Interviewer: The target is PTS sugar transporter subunit IIA from Shewanella, possibly just one domain of it: MIIEFSQGKLVVTPFEIQCRLNVSKVVLTAMVDDIKCIAERLLIIADAGAVRWSIQLDNNQQFYETIEVLGIAPE

The starting binder is a nanobody, numbered sequentially along its chain: QVQLVETGGGLVQPGGSLRLSCAASGFTFRDYAFGWARQVPGKGLEWVSYILTSGTTGYQDSVKGRFTISRDNAKSTVYLQMNSLKPEDTAVYYCATGPGSYYSGGARISWGQGTQVTVSS

Modelled complex:
């Protein structure tokens, strides 16, 4: 599933997320096992050991569509 | 213990078809998402297709229109129908279970052992 949001595109599967940022063509990847989802701030947080990153989605629709595919309960 | 067993791989000519099956056991099948990933020789693992508990499906762009994922909850089996196969589809195909709906308590990914698909003249 592809979600377009203000900072770029998310490519979301039940197994991984890929965030393609508009700025500098940065691509961030994380396995679902390393992801936490924070509903209050619409945050997707990835901690894959050597790399840790977070992104904030624009609205509830984007956030809940993302976590439905990921299968991760929001915190 | 979660188990996923892939079958249906083999050698096929370009333009041919194969149907992969993934028999799942050791968990409540209907509560989980499933997917197919593939490892192309000399490259990393890439996701091919997924199917959610709702029946919603997704596909990598390179396989859209050629591959169809489906699930049979009564048989605890996931299928990948692969049509119009190309040499670049040559890979080991893995079935994987992902977390269920986001209210199911998030199981970690479990993988099968893989089945070889070779598309060659």
């Amino acid at each position: 599933m592809i979600i377009e949001f203000s900072q770029g595109k998310l490519v979301v599967t039940p197994f991984e997320i890929q965030c393609r940022l508009n700025v500098s063509k940065v691509v961030l990847t994380a396995m679902v096992d390393d992801i936490k989802c924070i509903a209050e701030r619409l945050l997707i947080i990835a901690d894959a050991g050597a790399v840790r990153w977070s992104i904030q989605l624009d609205n509830n629709q984007q956030f809940y569509e993302t976590i439905e595919v990921l299968g991760i309960a929001p915190e | 213990q979660v188990q996923l067993v892939e079958t249906g791989g083999g050698l096929v000519q370009p333009g041919g078809s194969l149907r992969l099956s993934c028999a799942a056991s050791g968990f409540t099948f209907r509560d989980y998402a499933f997917g197919w990933a593939r490892q192309v020789p000399g490259k990393g693992l890439e996701w091919v297709s997924y199917i959610l508990t709702s029946g919603t499906t997704g596909y990598q762009d390179s396989v859209k229109g050629r591959f169809t994922i489906s699930r049979d909850n009564a048989k605890s089996t996931v299928y990948l129908q692969m049509n119009s196969l190309k040499p670049e589809d040559t890979a080991v195909y893995y079935c994987a279970t992902g977390p269920g709906s986001y209210y199911s308590g998030g199981a970690r990914i479990s993988w099968g052992q893989g089945t070889q698909v070779t598309v060659s003249s």

What is the site like?

Designer: It is mostly loops, around the target's Pro14 and Phe15, Val32 to Asp34, and Gly71 to Glu75, bordered by strands and a helix. Every structure and binding effect here is computed, and none is measured.

Interviewer: The first round makes F34L in the binder's CDR1, L52Y in CDR2 and Y102D in CDR3. What happens?

Designer: Predicted binding is weaker. Neither this variant nor the starting design can be placed reliably on the target, so contacts offer no explanation.

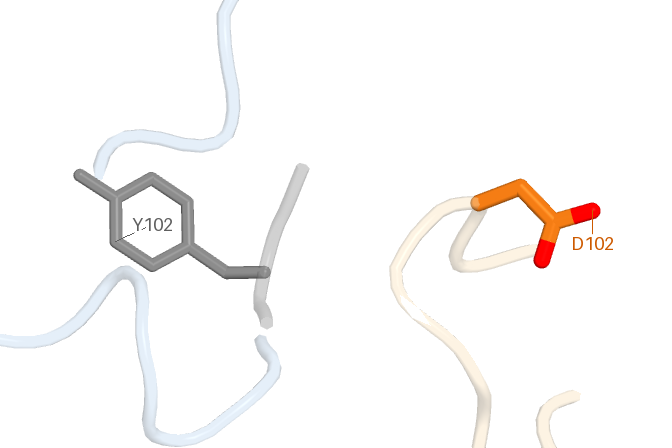
Y102D, with the old binder overlaid on the new pose and no target residue near enough to draw; close-ups show old side chains gray, new ones orange and target residues blue. The close-ups each come from a single predicted structure, whose polar contacts are dashed; some don't hold up in repeat predictions, and the text doesn't count them.

Interviewer: What about F34L with Y50I in CDR2 and P99L in CDR3?

Designer: Predicted affinity hardly moves. Aliphatic side chains replace three rings, the pose remains uncertain, and the starting design stays.

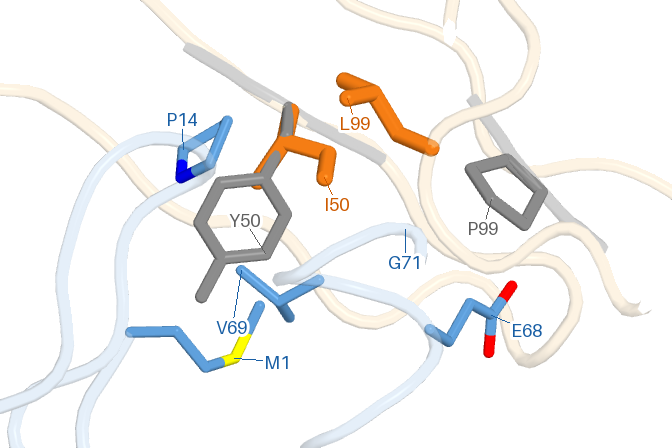
Y50I and P99L, with the old binder overlaid on the new pose, shown with the target's Pro14, Glu68 and Val69.

Interviewer: And G98L, Y102H and I109F, all in CDR3?

Designer: They are expected to hurt. The loop gains hydrophobic bulk at two positions, but still has no dependable placement.

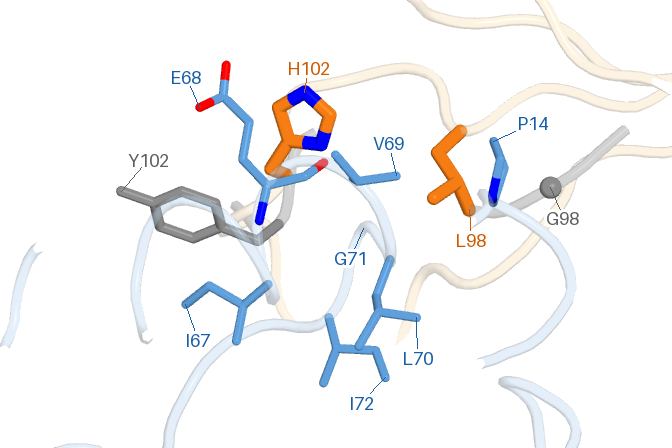
Y102H and G98L, with the target's Pro14 and Ile67 to Ile72.

Interviewer: Suppose CDR1 takes F34W, and CDR2 takes Y50F and L52I.

Designer: Predicted binding is about the same. These conservative swaps leave the pose unresolved and are not kept.

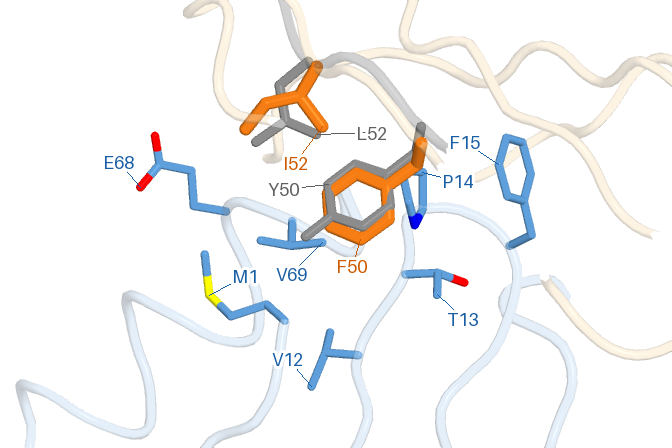
Y50F and L52I, with the target's Thr13, Pro14 and Phe15.

Interviewer: How about F34S, plus R108S and I109L in CDR3?

Designer: Predicted affinity is essentially unchanged. An aromatic ring and a positive charge go, and no clear interface emerges.

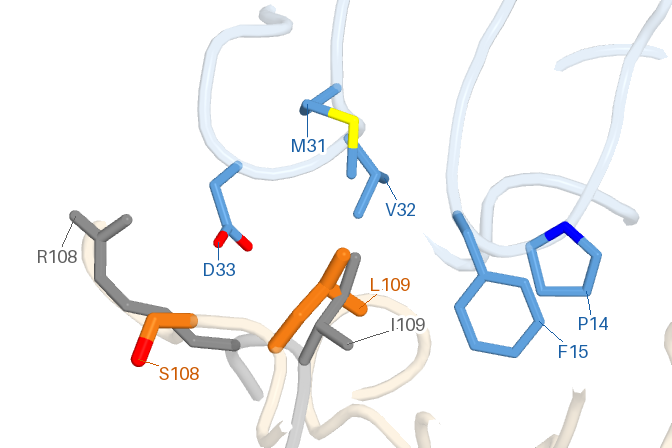
I109L and R108S, with the target's Phe15, Met31, Val32 and Asp33.

Interviewer: What do Y50L and the CDR3 changes T97N and G100K do?

Designer: They are predicted to weaken binding. With the pose in doubt, the cause is unclear.

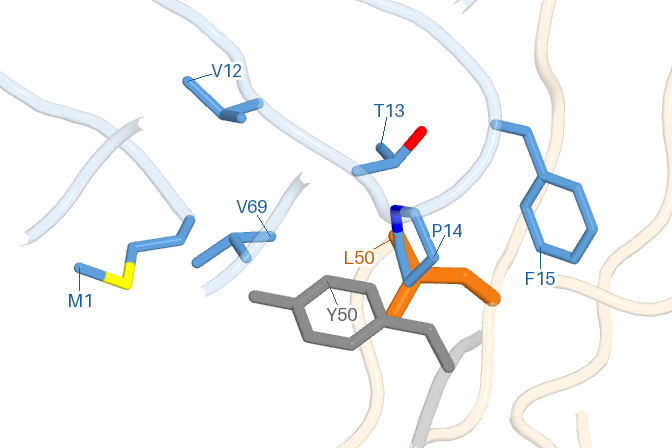
Y50L, with the target's Thr13, Pro14 and Phe15.

Interviewer: And replacing glycines, with G35V in CDR1 and G100Y and G106K in CDR3?

Designer: Predicted affinity is lower. Losing glycines restricts a backbone, but there are no trustworthy contacts to interpret. The starting design remains the best design so far.

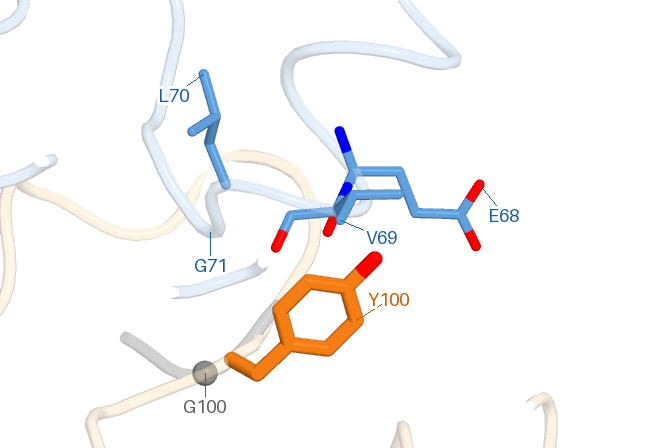
G100Y, with the target's Glu68 to Gly71.

Interviewer: What comes of A33I in CDR1, with G98K and Y103E in CDR3?

Designer: Predicted binding is much stronger, and a well-defined pose appears. The binder's Ile33 rests against the target's Pro14 and Phe15. Lys98 lies against those two and Val32, and hydrogen-bonds to the backbone of the target's Pro14 and Leu70. Glu103 makes no consistent contact.

Lysine plausibly suits this spot because its carbon chain can cover hydrophobic residues while its amine reaches backbone carbonyls. No single change can be credited, and all three carry forward.

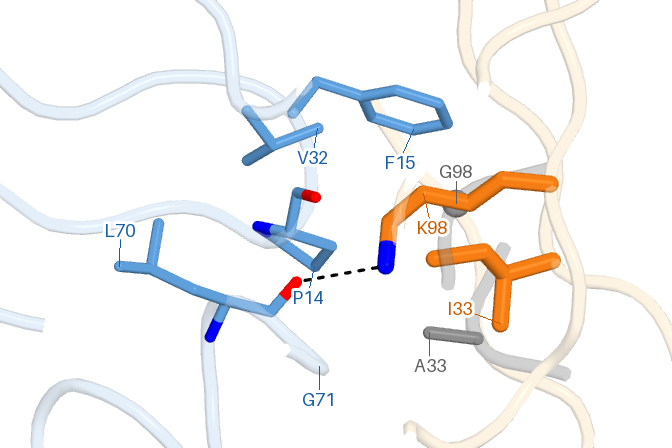
G98K and A33I, with the target's Pro14, Phe15, Val32 and Leu70.

Interviewer: On that design, what about L52E in CDR2, with S101G and S104Y in CDR3?

Designer: They are predicted to boost binding. Glu52 sits against the target's Pro14, as leucine did, and position 101 still only grazes its Gly71. Tyr104 meets the target's Ala73, where serine had no lasting partner.

The binder's Tyr102 also gains the target's Ile67 and Glu68, and Glu103 forms a backbone-to-backbone hydrogen bond with Gly71, though Lys98 leaves Val32. CDR3 seems to settle more fully along this edge. This becomes the best design so far.

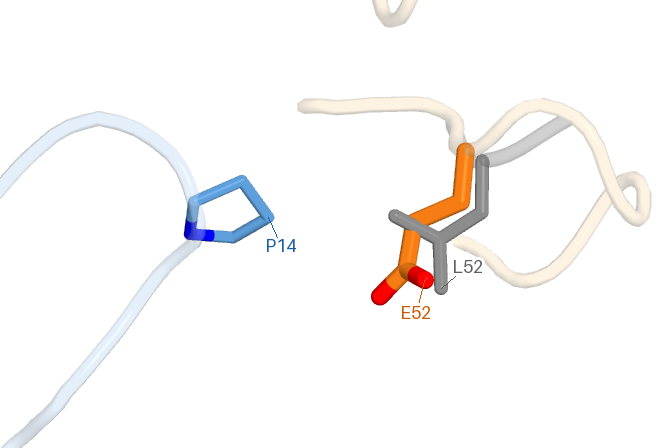
L52E, with the target's Pro14.

Interviewer: What follows from Y50R in CDR2, with G106N and I109V in CDR3?

Designer: Predicted affinity is far lower. Tyr50 covered the target's Thr13, Pro14 and Phe15, and arginine loses Pro14. Ile109 touched its Phe15, Met31, Val32 and Asp33, and the shorter valine loses Met31 and Val32.

Asn106 gains a backbone hydrogen bond to the target's Gly71, but Glu103 loses its own. Thinner hydrophobic coverage probably contributes, and the changes are dropped.

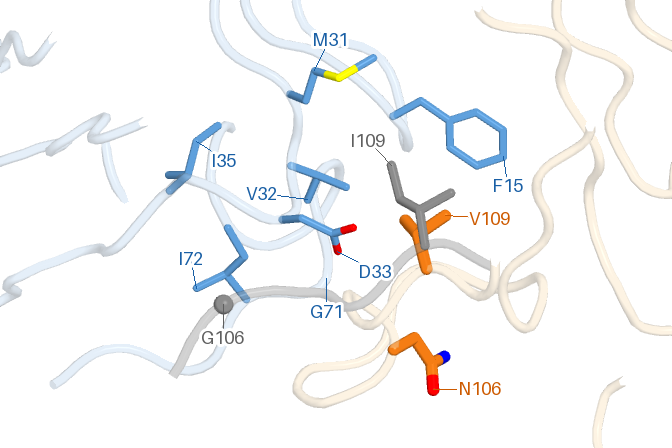
I109V and G106N, with the target's Phe15, Met31, Val32 and Gly71.

Interviewer: And A96L, G101N and Y104R in CDR3?

Designer: These are expected to hurt badly. Leu96 presses on the target's Phe15, which alanine only brushed, but the binder's framework Trp47 shifts from Phe15 to Thr13. Asn101 and Arg104 find no steady partners, so Tyr104's contact with the target's Ala73 is gone, and Tyr102 leaves Ile67 and Glu68. One added contact apparently cannot offset those losses.

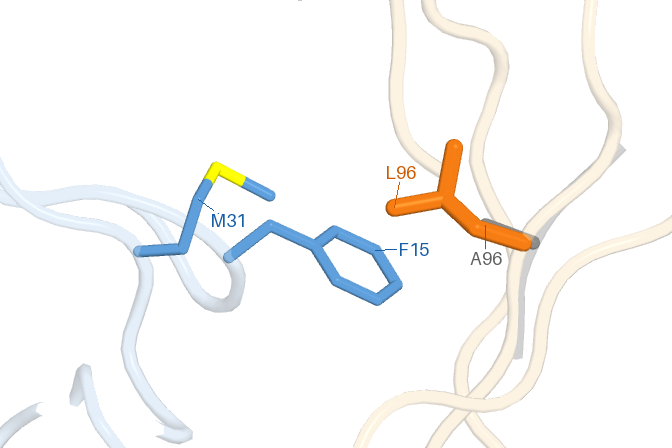
A96L, with the target's Phe15 and Met31.

Interviewer: How does I33M in CDR1 fare, with Y50V in CDR2 and E103I in CDR3?

Designer: Predicted binding is much weaker. Met33 keeps the target's Pro14 and Phe15, and Ile103 keeps the backbone hydrogen bonds to its Gly71 and Ala73. Val50, however, reaches only Phe15, giving up Thr13 and Pro14. The binder's Glu52 also loses Pro14, and Tyr102 loses Ile67. Removing the broad tyrosine ring is a likely cause, though it isn't tested alone here.

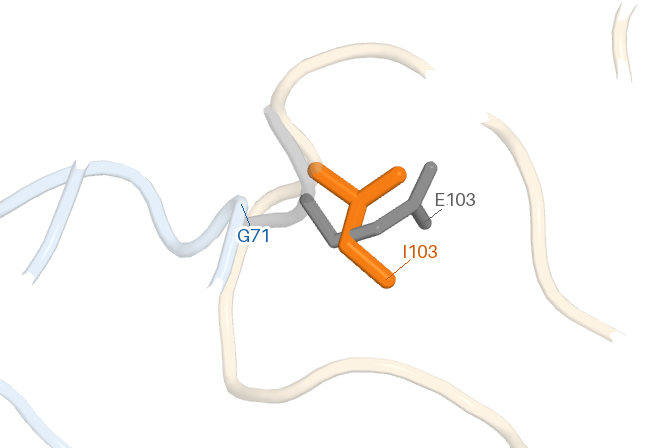
E103I, with the target's Gly71.

Interviewer: What about Y104V, R108G and I109T in CDR3?

Designer: They are predicted to diminish binding sharply. Val104 hardly reaches the target's Ala73, and position 108 stays marginal at its Asp33. Thr109 hydrogen-bonds to Asp33 and keeps Phe15, but lacks isoleucine's reach to Met31 and Val32. The binder's Ala107 also loses its backbone bond to Asp33. A small polar residue seems a poor cover for this largely hydrophobic patch.

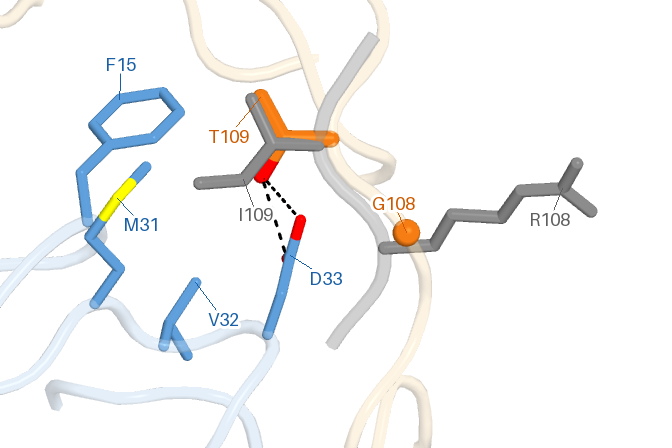
I109T and R108G, with the target's Phe15, Met31, Val32 and Asp33.

Interviewer: Take F34L in CDR1, E52V in CDR2 and G101Y in CDR3.

Designer: Predicted affinity falls steeply. Leu34 loses a faint contact with the target's Phe15, and Val52 leaves Pro14 to skim Glu68 and Val69. Tyr101 gains packing against the target's Ile72 and Ala73, yet two backbone bonds disappear, from the binder's Glu103 to Gly71 and from its Ala107 to Asp33. A bulky ring replacing glycine may displace the loop.

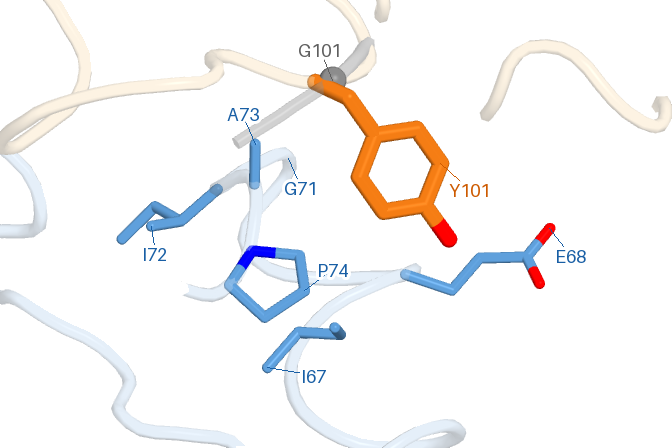
G101Y, with the old binder overlaid on the new pose, shown with the target's Gly71, Ile72 and Ala73.

Interviewer: And G101S, E103Y and I109V in CDR3?

Designer: Predicted binding is weaker. Ser101 loses glycine's light touch on the target's Gly71, Tyr103 lacks the backbone bonds to Gly71 and Ala73, and Val109 again misses Met31 and Val32. The binder's Tyr102 also leaves the target's helix. Both flanks of CDR3 appear to loosen.

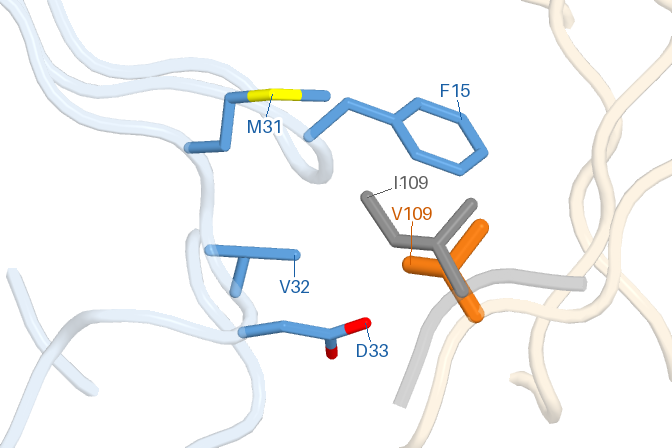
I109V, with the target's Phe15, Met31, Val32 and Asp33.

Interviewer: What if G101S and E103Y come with K98G instead?

Designer: That is predicted to weaken binding greatly. Ser101 and Tyr103 only graze the target. Gly98 merely brushes its Phe15, giving up lysine's packing and the hydrogen bonds to Pro14 and Leu70. The larger drop than in the previous round suggests Lys98 matters, although the two variants also differ at position 109.

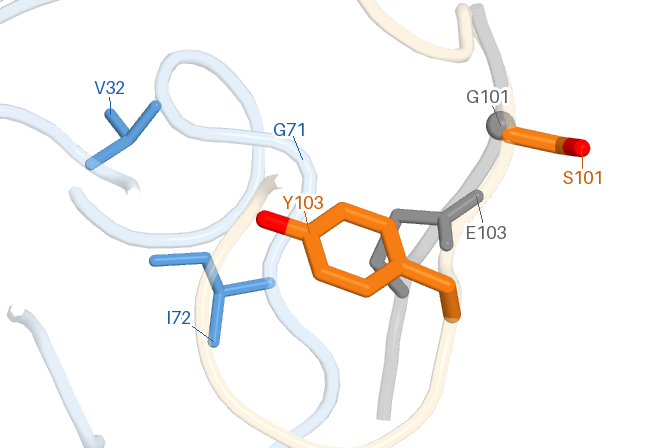
E103Y and G101S, with the target's Val32, Gly71 and Ile72.

Interviewer: And K98G and E103Y with A107V, also in CDR3?

Designer: Again predicted affinity is far lower. Lysine's contacts vanish, and Tyr103 keeps a backbone bond only to the target's Ala73. Ala107 lay against the target's Val32 and bonded to the backbone of Val32 and Asp33, whereas valine just skims Asp33. Its branching may prevent a close approach. The design that introduced Glu52, Gly101 and Tyr104 is still the best design so far.

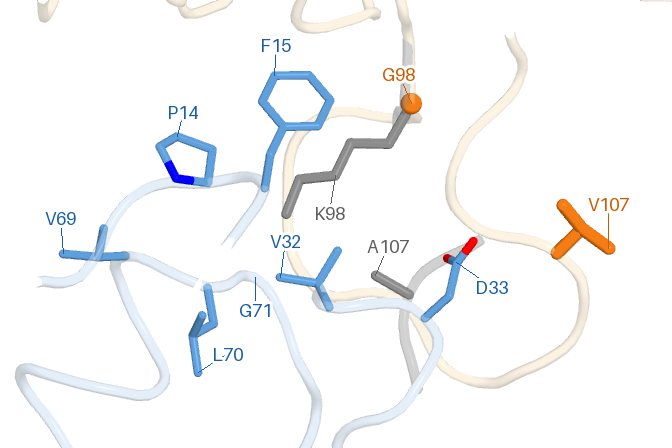
K98G and A107V, with the target's Pro14, Phe15, Val32, Asp33 and Leu70.

Interviewer: What do G105P, G106R and R108T do in CDR3?

Designer: They are expected to help, and they are kept. Pro105 brushes the target's Ile72 where glycine brushed Glu75, and Thr108 stays marginal at Asp33. Arg106, replacing a glycine with only faint contacts, lies against the target's Lys36 despite their like charges.

The binder's Lys98 regains Val32 and Ala107 gains Ile72, but hydrogen bonds from Lys98 to Pro14, and from Ala107 and Ile109 to Asp33, are lost. Proline may stiffen the loop usefully, but the contacts don't clearly explain the gain.

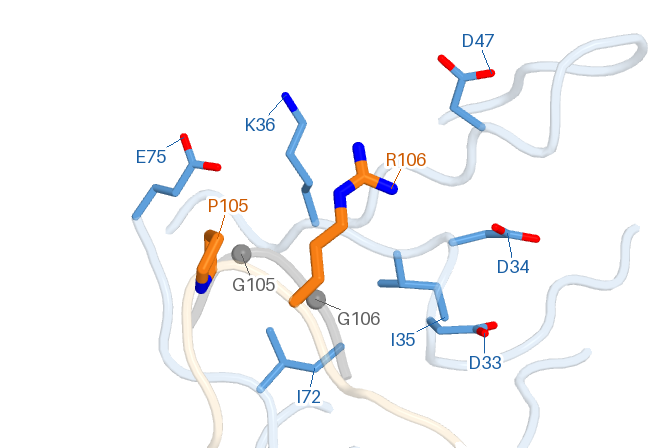
G106R and G105P, with the target's Asp33, Lys36, Ile72 and Glu75.

Interviewer: Which design is best overall?

Designer: That one, with a confidently modelled interface and predicted binding far stronger than at the start. It carries A33I, L52E, G98K, S101G, Y103E, S104Y, G105P, G106R and R108T.

Its sequence is: QVQLVETGGGLVQPGGSLRLSCAASGFTFRDYIFGWARQVPGKGLEWVSYIETSGTTGYQDSVKGRFTISRDNAKSTVYLQMNSLKPEDTAVYYCATKPGGYEYPRATISWGQGTQVTVSS

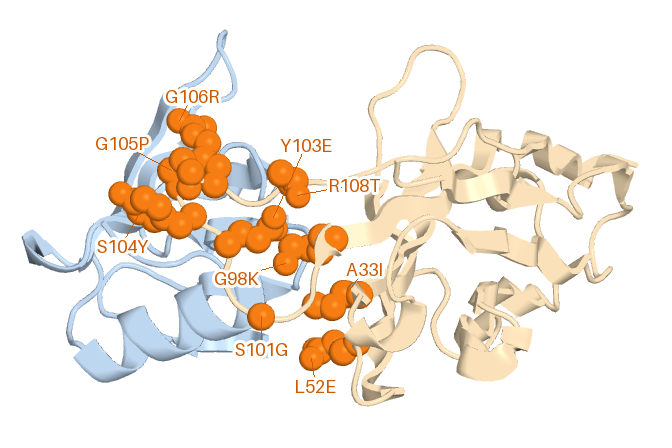
The final complex, with the target pale blue, the binder pale orange and side chains that differ from the start as orange spheres.

Interviewer: So what does this target want from a binder?

Designer: The predictions favor broad hydrophobic coverage of the target's Pro14 and Phe15. On the binder, that means isoleucine at 33, an aromatic ring at 50 and a long lysine at 98 that also reaches the target's Leu70 backbone. Ile109 extends the cover toward the target's Val32, while framework Trp47 and Leu45 meet its Phe15 and Met31 respectively.

Along the target's Ile67 to Glu75, they favor tyrosines at binder positions 102 and 104, with Glu103 pairing through its backbone. Glycine at 101 and alanine at 107 seem to let CDR3 lie close.

They disfavor variants that shrink 50, 98 or 109, replace the ring at 104, or add bulk at 101 or 107. Because the changes come in groups, each preference is an inference, but the pattern is to avoid buying a new contact at the cost of existing packing and loop fit.